# Minibinder design against an Agaricomycetes sulfhydryl oxidase

Target, sulfhydryl oxidase from Agaricomycetes (possibly a single domain): MAALASGAPRVAPTTPATPAPTPEYPEHCPPDVERLGRSTWTFLHTTAAYFPDRPSPTQRANMLMLLRALPTLYPCGHCADHLGSEMATHPPDVSSRAALSRWLCERHNEVNERLGKERFDCGLRSLDERWKDGPNDGSCG

Starting minibinder: DIKDELSEEQLEVMKEYAQVLKGEDDIEELKKIFIMIMKNEGFEDKLKTEEDTDKIFEVFLELIEEAR

Here is the predicted structure of the unmutated complex.
Amino acid sequence: MAALASGAPRVAPTTPATPAPTPEYPEHCPPDVERLGRSTWTFLHTTAAYFPDRPSPTQRANMLMLLRALPTLYPCGHCADHLGSEMATHPPDVSSRAALSRWLCERHNEVNERLGKERFDCGLRSLDERWKDGPNDGSCG
Amino acid sequence: DIKDELSEEQLEVMKEYAQVLKGEDDIEELKKIFIMIMKNEGFEDKLKTEEDTDKIFEVFLELIEEAR
Repeated sequence: MAALASGAPRVAPTTPATPAPTPEYPEHCPPDVERLGRSTWTFLHTTAAYFPDRPSPTQRANMLMLLRALPTLYPCGHCADHLGSEMATHPPDVSSRAALSRWLCERHNEVNERLGKERFDCGLRSLDERWKDGPNDGSCG
Repeated sequence: DIKDELSEEQLEVMKEYAQVLKGEDDIEELKKIFIMIMKNEGFEDKLKTEEDTDKIFEVFLELIEEAR
């Protein structure tokens, strides 16, 4: 399980148009590991979605530095060790926006499988809809 | 020997950067990025003098060539 294992949205059964949402984690309290993980996945996927299609050498190096640094700083040591191991087995592909987005999606899906969650479609159109553009109906603005 | 300047583990790290930089042939730009990488990875104690920096940078350039 990668250090970002709990970053996938918490899978609770979604009740359609519910009058009362599930209780939220109080805003004044520090994030737990699941809340931190979701924010981390959101940050990484968004960063990948806006990565250049043809990144400069500096942009490629910076992205790799960010990804290599993350497991050394992440506040769940077990999660951090696992993320580092996953990256050694599947080195990040920072050659393009499409490659990075797909790489990240595949790592996220490995985590989802361990948690019994559904896999995301790693096609670039699906990733861009989820993390960059929103659906074509304009409901996100 | 050039290999003795960096440990086996440090060489493996620098090989990863060489893979992502293998398409760049601007030596001045590569040297700036190399210094940034060394500092960020915590290897800057290997860059005590300009001569040391140049020796290790040449190792990095060899890693880039091997990646091509």

All structures and binding effects described here come from computer prediction, not experiment.

## Helix 1 and the adjoining loop

E24Q removes the charge from binder Glu24, a loop residue that rests against target Pro57. The mutation is predicted to leave the binder about as good as the reference, which is the best design so far and here the starting sequence. Gln24 has no lasting target contact and the binder docks differently, so the acid appears dispensable, but Glu24 stays.

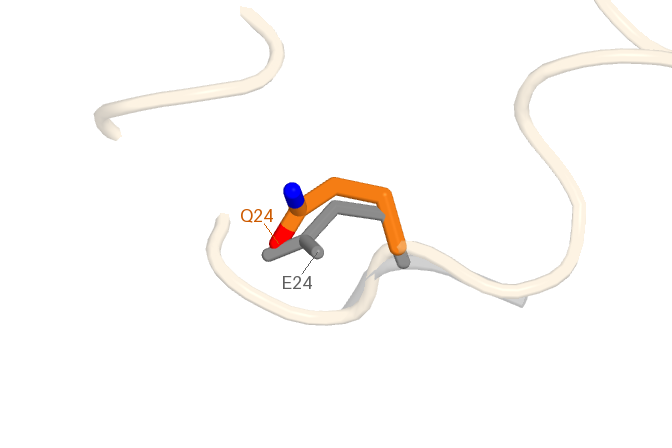
E24Q, with the old binder overlaid on the new pose and no target residue near enough to draw; close-ups show old side chains in gray, new ones in orange and target residues in blue. Throughout, dashed lines are the polar contacts of just the one model drawn; some don't hold up in repeat predictions, and the text doesn't count them.

V20L enlarges binder Val20 in helix 1, which sits against target Arg60, Leu64 and Val94 and hydrogen-bonds to Arg60 through its backbone. Under V20L, the interface is expected to become weaker. No reliable docking emerges, perhaps because this spot is too snug for a longer side chain.

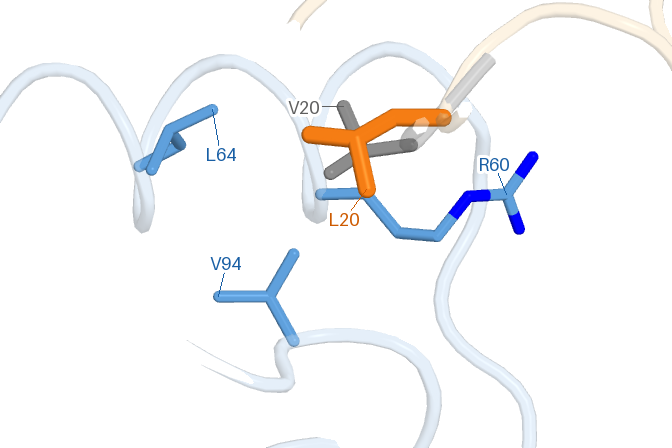
V20L beside target Arg60, Leu64 and Val94.

L21D puts an acid in place of binder Leu21, the helix 1 residue lying against target Pro57. The mutant is predicted to perform worse than the reference. Its placement is uncertain, and a charged carboxylate is probably a poor partner for the nonpolar proline ring.

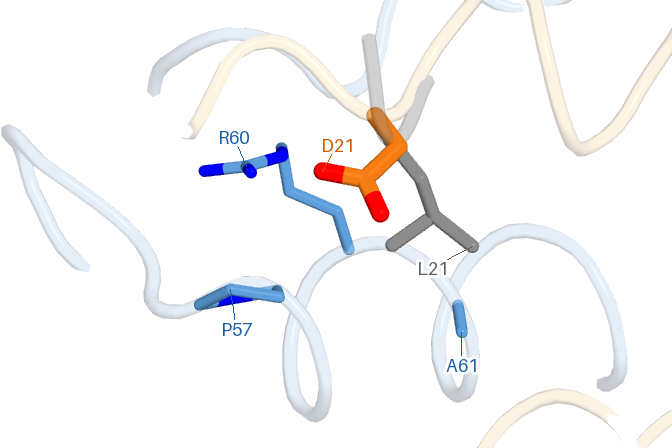
L21D overlaid on the earlier pose, with target Pro57, Arg60 and Ala61.

V20K+L21F+E24N changes binder Val20, which meets target Arg60, Leu64 and Val94, and binder Leu21 and Glu24, which both meet target Pro57. Predicted binding drops. The complex cannot be modelled with confidence. A lysine near target Arg60 or a bulky ring at position 21 could be responsible, but the effects cannot be separated.

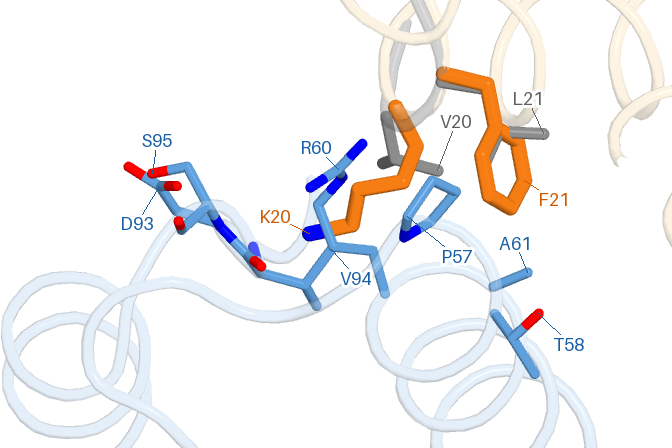
V20K and L21F overlaid on the earlier pose, with target Pro57, Arg60, Ala61 and Val94.

## Helix 2 and the loop

N40W replaces binder Asn40, which touches target Met65 from helix 2. Against the target, N40W makes for a worse binder in the prediction. The mutant finds no dependable pose, possibly because the indole is too large to lie against the target helix.

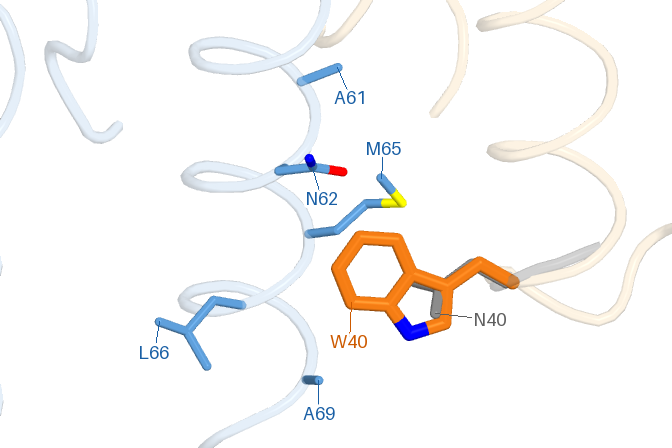
N40W overlaid on the earlier pose, near target Asn62, Met65 and Ala69.

M36K alters binder Met36, another helix 2 neighbor of target Met65. The modelled interface becomes much stronger, and this mutant is the new reference. Lys36 still lies against Met65, and binder Ile33 picks up target Thr58. Lysine may keep the nonpolar contact through its long stem while offering a polar tip to the surroundings, although the small change in contacts hardly explains so large a gain.

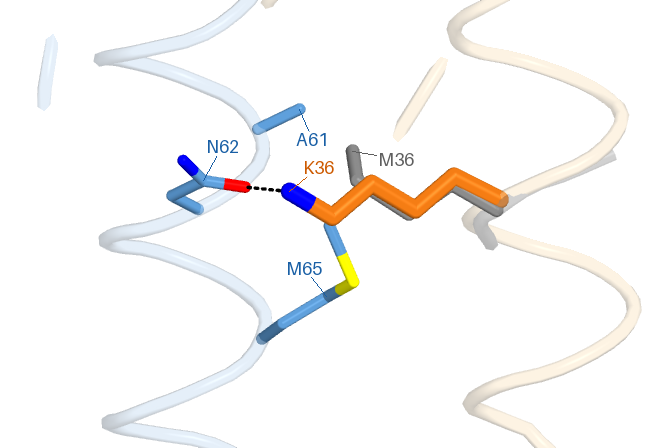
M36K with target Ala61, Asn62 and Met65.

E41T replaces binder Glu41, which forms a salt bridge from helix 2 to target Arg68. The mutant is computed to perform far worse than the reference. Thr41 makes no lasting contact, and binder Val13 and Tyr17 also lose Arg68, though Tyr17 gains target Ala61 and a hydrogen bond to the backbone of target Met65. The salt bridge may hold the arginine where helix 1 can pack on it.

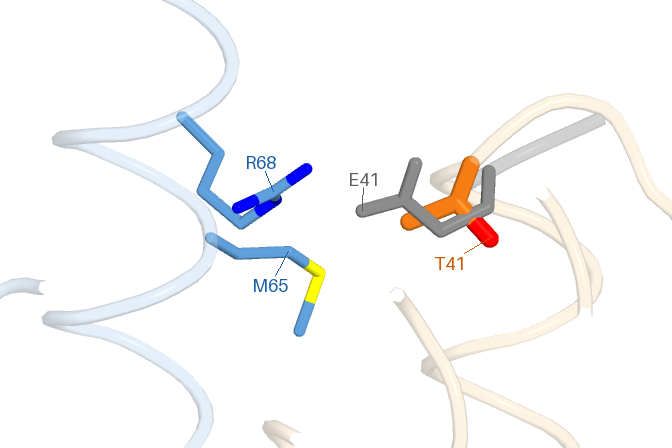
E41T with target Met65 and Arg68.

E24R+I33R+E41P changes binder Glu24 (on target Pro57), Ile33 (on target Pro57 and Thr58) and Glu41 (paired with target Arg68). Predicted binding drops sharply, and no trustworthy pose remains. The proline cannot form the salt bridge and may distort helix 2, but either new arginine could also contribute.

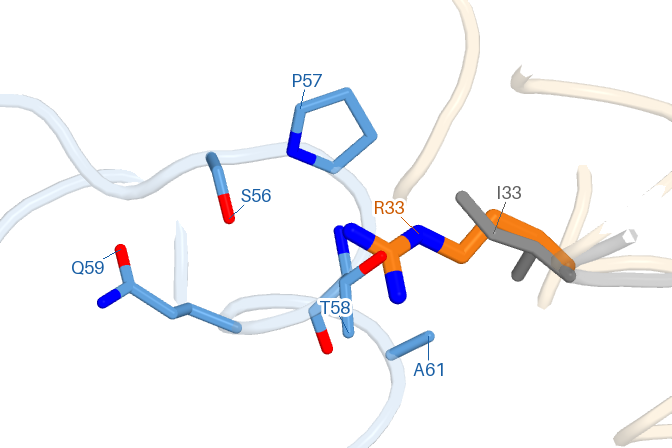
I33R overlaid on the earlier pose, near target Pro57, Thr58 and Ala61.

E24R alone reverses the charge of the binder loop residue next to target Pro57. It makes for a far worse predicted binder, again without a convincing docking, so this mutation could by itself account for the preceding result. Since neutral glutamine is tolerated here, the likely problem is added bulk or positive charge near target Arg60.

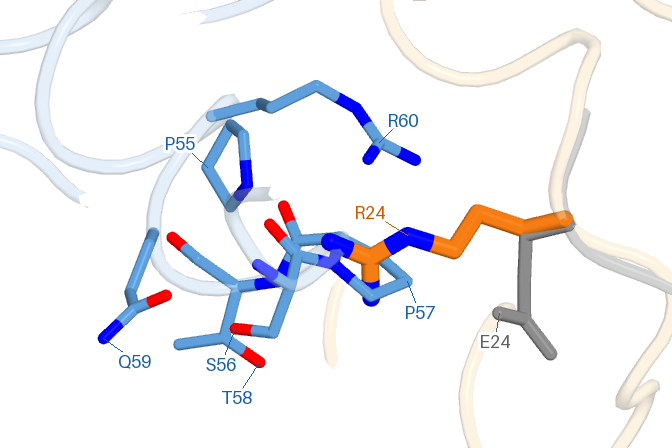
E24R overlaid on the earlier pose, with target Pro55 through Arg60.

E29Q+N40P+E41K changes binder Glu29, which hydrogen-bonds to target Thr58, along with binder Asn40 on target Met65 and Glu41 on target Arg68. The interface is expected to become much weaker. The binder has no well-defined placement. Proline within a helix and lysine facing an arginine are both plausible causes, and E29Q cannot be judged separately.

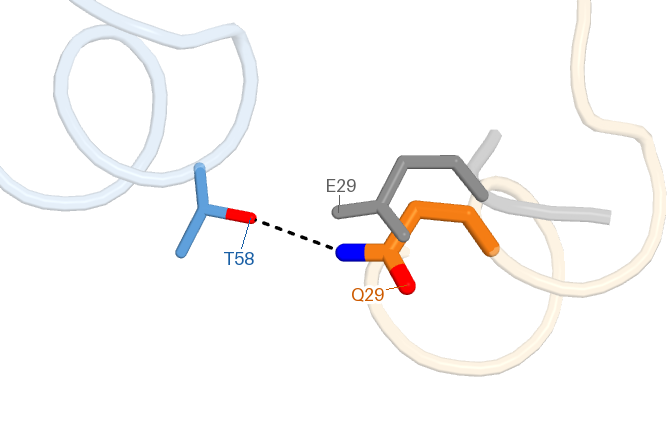
E29Q next to target Thr58.

## The surface from target Pro57 to Arg68

Y17I+V20W+N40L changes binder Tyr17, which spans target Leu64, Met65 and Arg68 from helix 1. It also replaces binder Val20, on target Arg60, Leu64 and Val94, and binder Asn40, on target Met65. The mutant is predicted to perform worse than the reference. The binder shifts: Ile17 keeps only Met65, Leu40 moves to target Ala61, and Trp20 reaches target Leu64, Leu67, Arg68, Met87 and Pro92. Binder Glu24 gains a salt bridge to Arg60, but it and Leu21 leave target Pro57. The new contacts apparently do not repay the loss of the original fit.

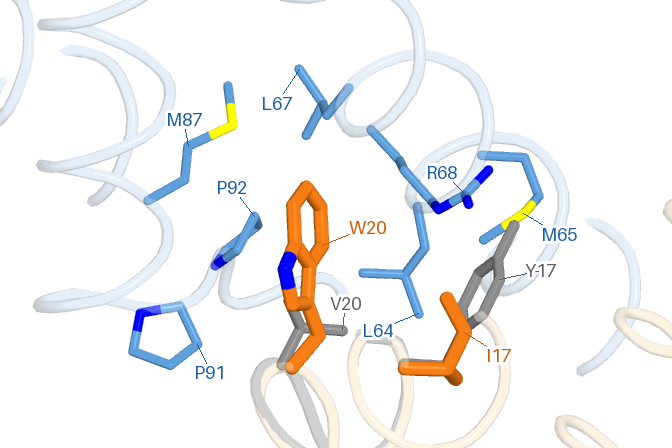
V20W and Y17I, with the old binder overlaid on the new pose, near target Leu64, Met65, Arg68, Met87 and Pro92.

L21I moves the side-chain branch of binder Leu21, which leans on target Pro57. Predicted binding rises, and the mutant becomes the reference. Ile21 keeps Pro57 while the helix 2 contacts rearrange. Binder Ile33 trades target Pro57 and Thr58 for Ala61 and Met65, binder Ile37 reaches Met65, and binder Glu29 loses its hydrogen bond to Thr58. Isoleucine may seat the helices better while keeping the nonpolar character that aspartate lacks.

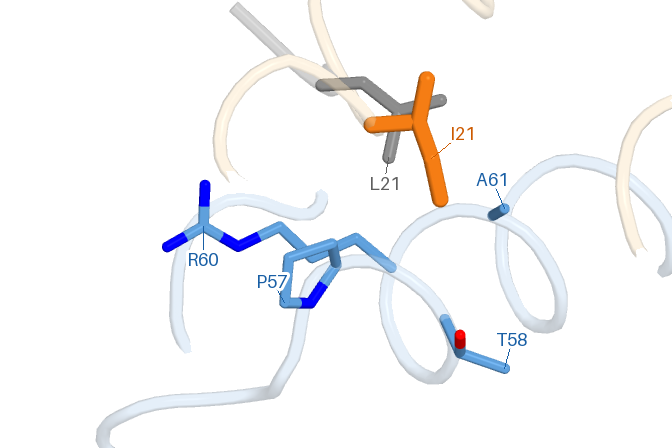
L21I with target Pro57, Thr58, Arg60 and Ala61.

G23V adds a side chain to binder Gly23, a loop residue that only grazes target Pro57. It makes for a far worse binder in the model. Val23 merely brushes target Pro57 and Arg60, the pose shifts, and binder Ile21 and Ile33 lose their packing on the target. A nonpolar side chain branched next to the backbone may strain the loop while offering little in return.

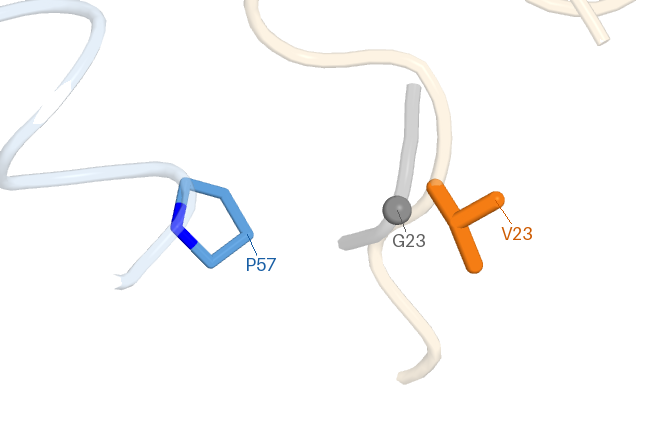
G23V beside target Pro57.

E16Q neutralizes binder Glu16 in helix 1, which touches target Leu64 and forms a salt bridge with target Arg68. The predicted interface becomes neither stronger nor weaker, and the reference is kept. Gln16 only skims target Leu64, Arg68 and Pro91. This salt bridge seems to matter much less than the one from binder Glu41.

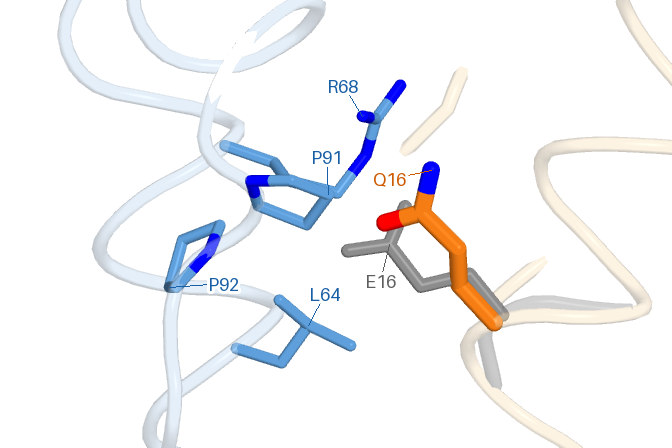
E16Q with target Leu64, Arg68, Pro91 and Pro92.

G23D places an acid at binder Gly23, on the fringe of target Pro57. The mutant is predicted to perform better than the reference and replaces it. Asp23 forms a salt bridge with target Arg60, which seems to outweigh the packing that binder Ile33 and Ile37 give up around target Met65. The loop can evidently take a side chain, and aspartate suits both turns and the nearby positive charge better than valine does.

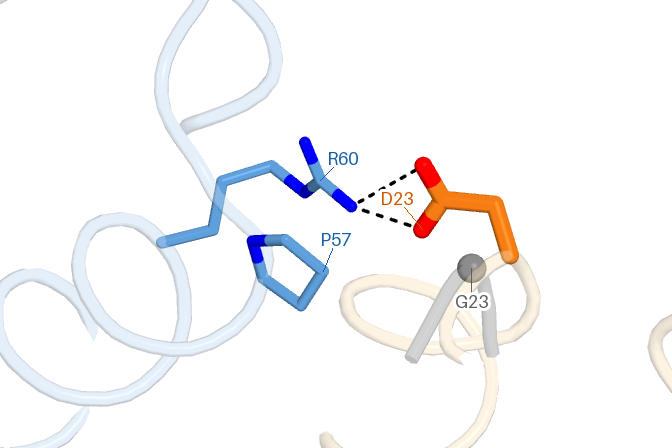
G23D with target Pro57 and Arg60.

E12K+E16L+I37A changes binder Glu12, a helix 1 residue with no lasting target contact, Glu16, on target Leu64 and Arg68, and Ile37, which just reaches target Met65. Predicted binding rises, and all three mutations are kept. Leu16 nestles against target Leu64, Arg68 and Pro91, while Lys12 and Ala37 only brush target Ala88 and Met65, respectively. Binder Asn40 gains a hydrogen bond to the Met65 backbone, and binder Val13 leaves Arg68. Nonpolar packing by Leu16 is a plausible source of the gain, but no mutant isolates it.

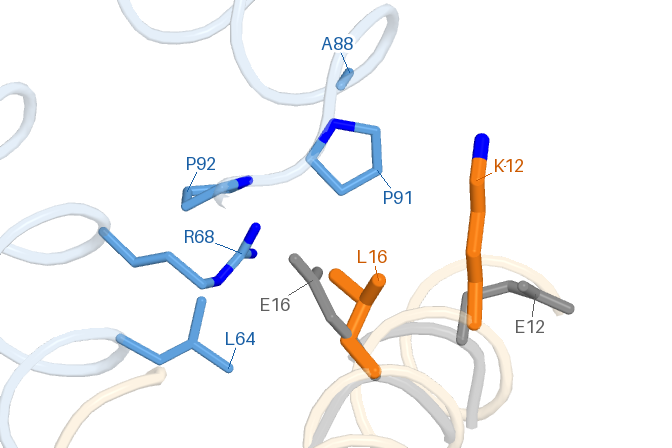
E16L and E12K with target Leu64, Arg68, Ala88, Pro91 and Pro92.

## What the target favors

The best design is E12K+E16L+L21I+G23D+M36K+I37A. It has a confidently modelled interface and is predicted to bind far better than the starting sequence.

Its sequence: DIKDELSEEQLKVMKLYAQVIKDEDDIEELKKIFIKAMKNEGFEDKLKTEEDTDKIFEVFLELIEEAR

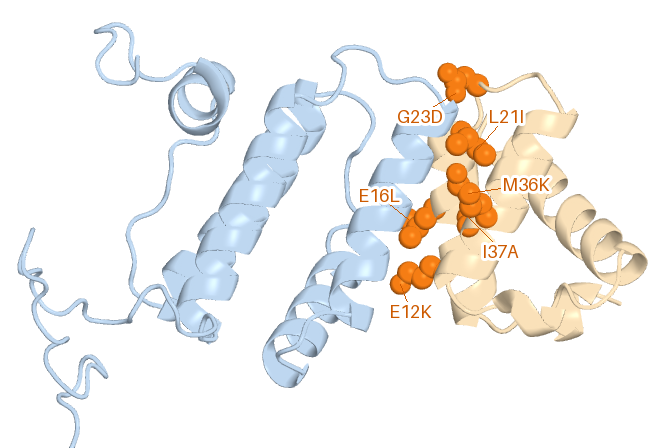
The final complex, with the target in pale blue, the binder in pale orange and the mutated side chains as orange spheres.

The predictions favor nonpolar packing from binder helix 1. Val20 fits among target Arg60, Leu64 and Val94, Ile21 rests on target Pro57, and Tyr17 covers target Leu64 and Met65. Binder position 16 does not need its charge and accepts leucine against target Leu64, Arg68 and Pro91.

They also favor acids facing the target arginines, with binder Asp23 at Arg60 and Glu41 at Arg68. Around target Met65, they prefer polar side chains that can also pack. In the final model, binder Lys36 and Asn40 both touch Met65, with Lys36 hydrogen-bonding to target Asn62 and Asn40 to the Met65 backbone.

On the binder, the predictions argue against enlarging Val20, against aspartate at 21, valine at 23, arginine at 24 or tryptophan at 40, and against removing the acid at 41. Prolines in helix 2 also look risky, though they appear only alongside other mutations.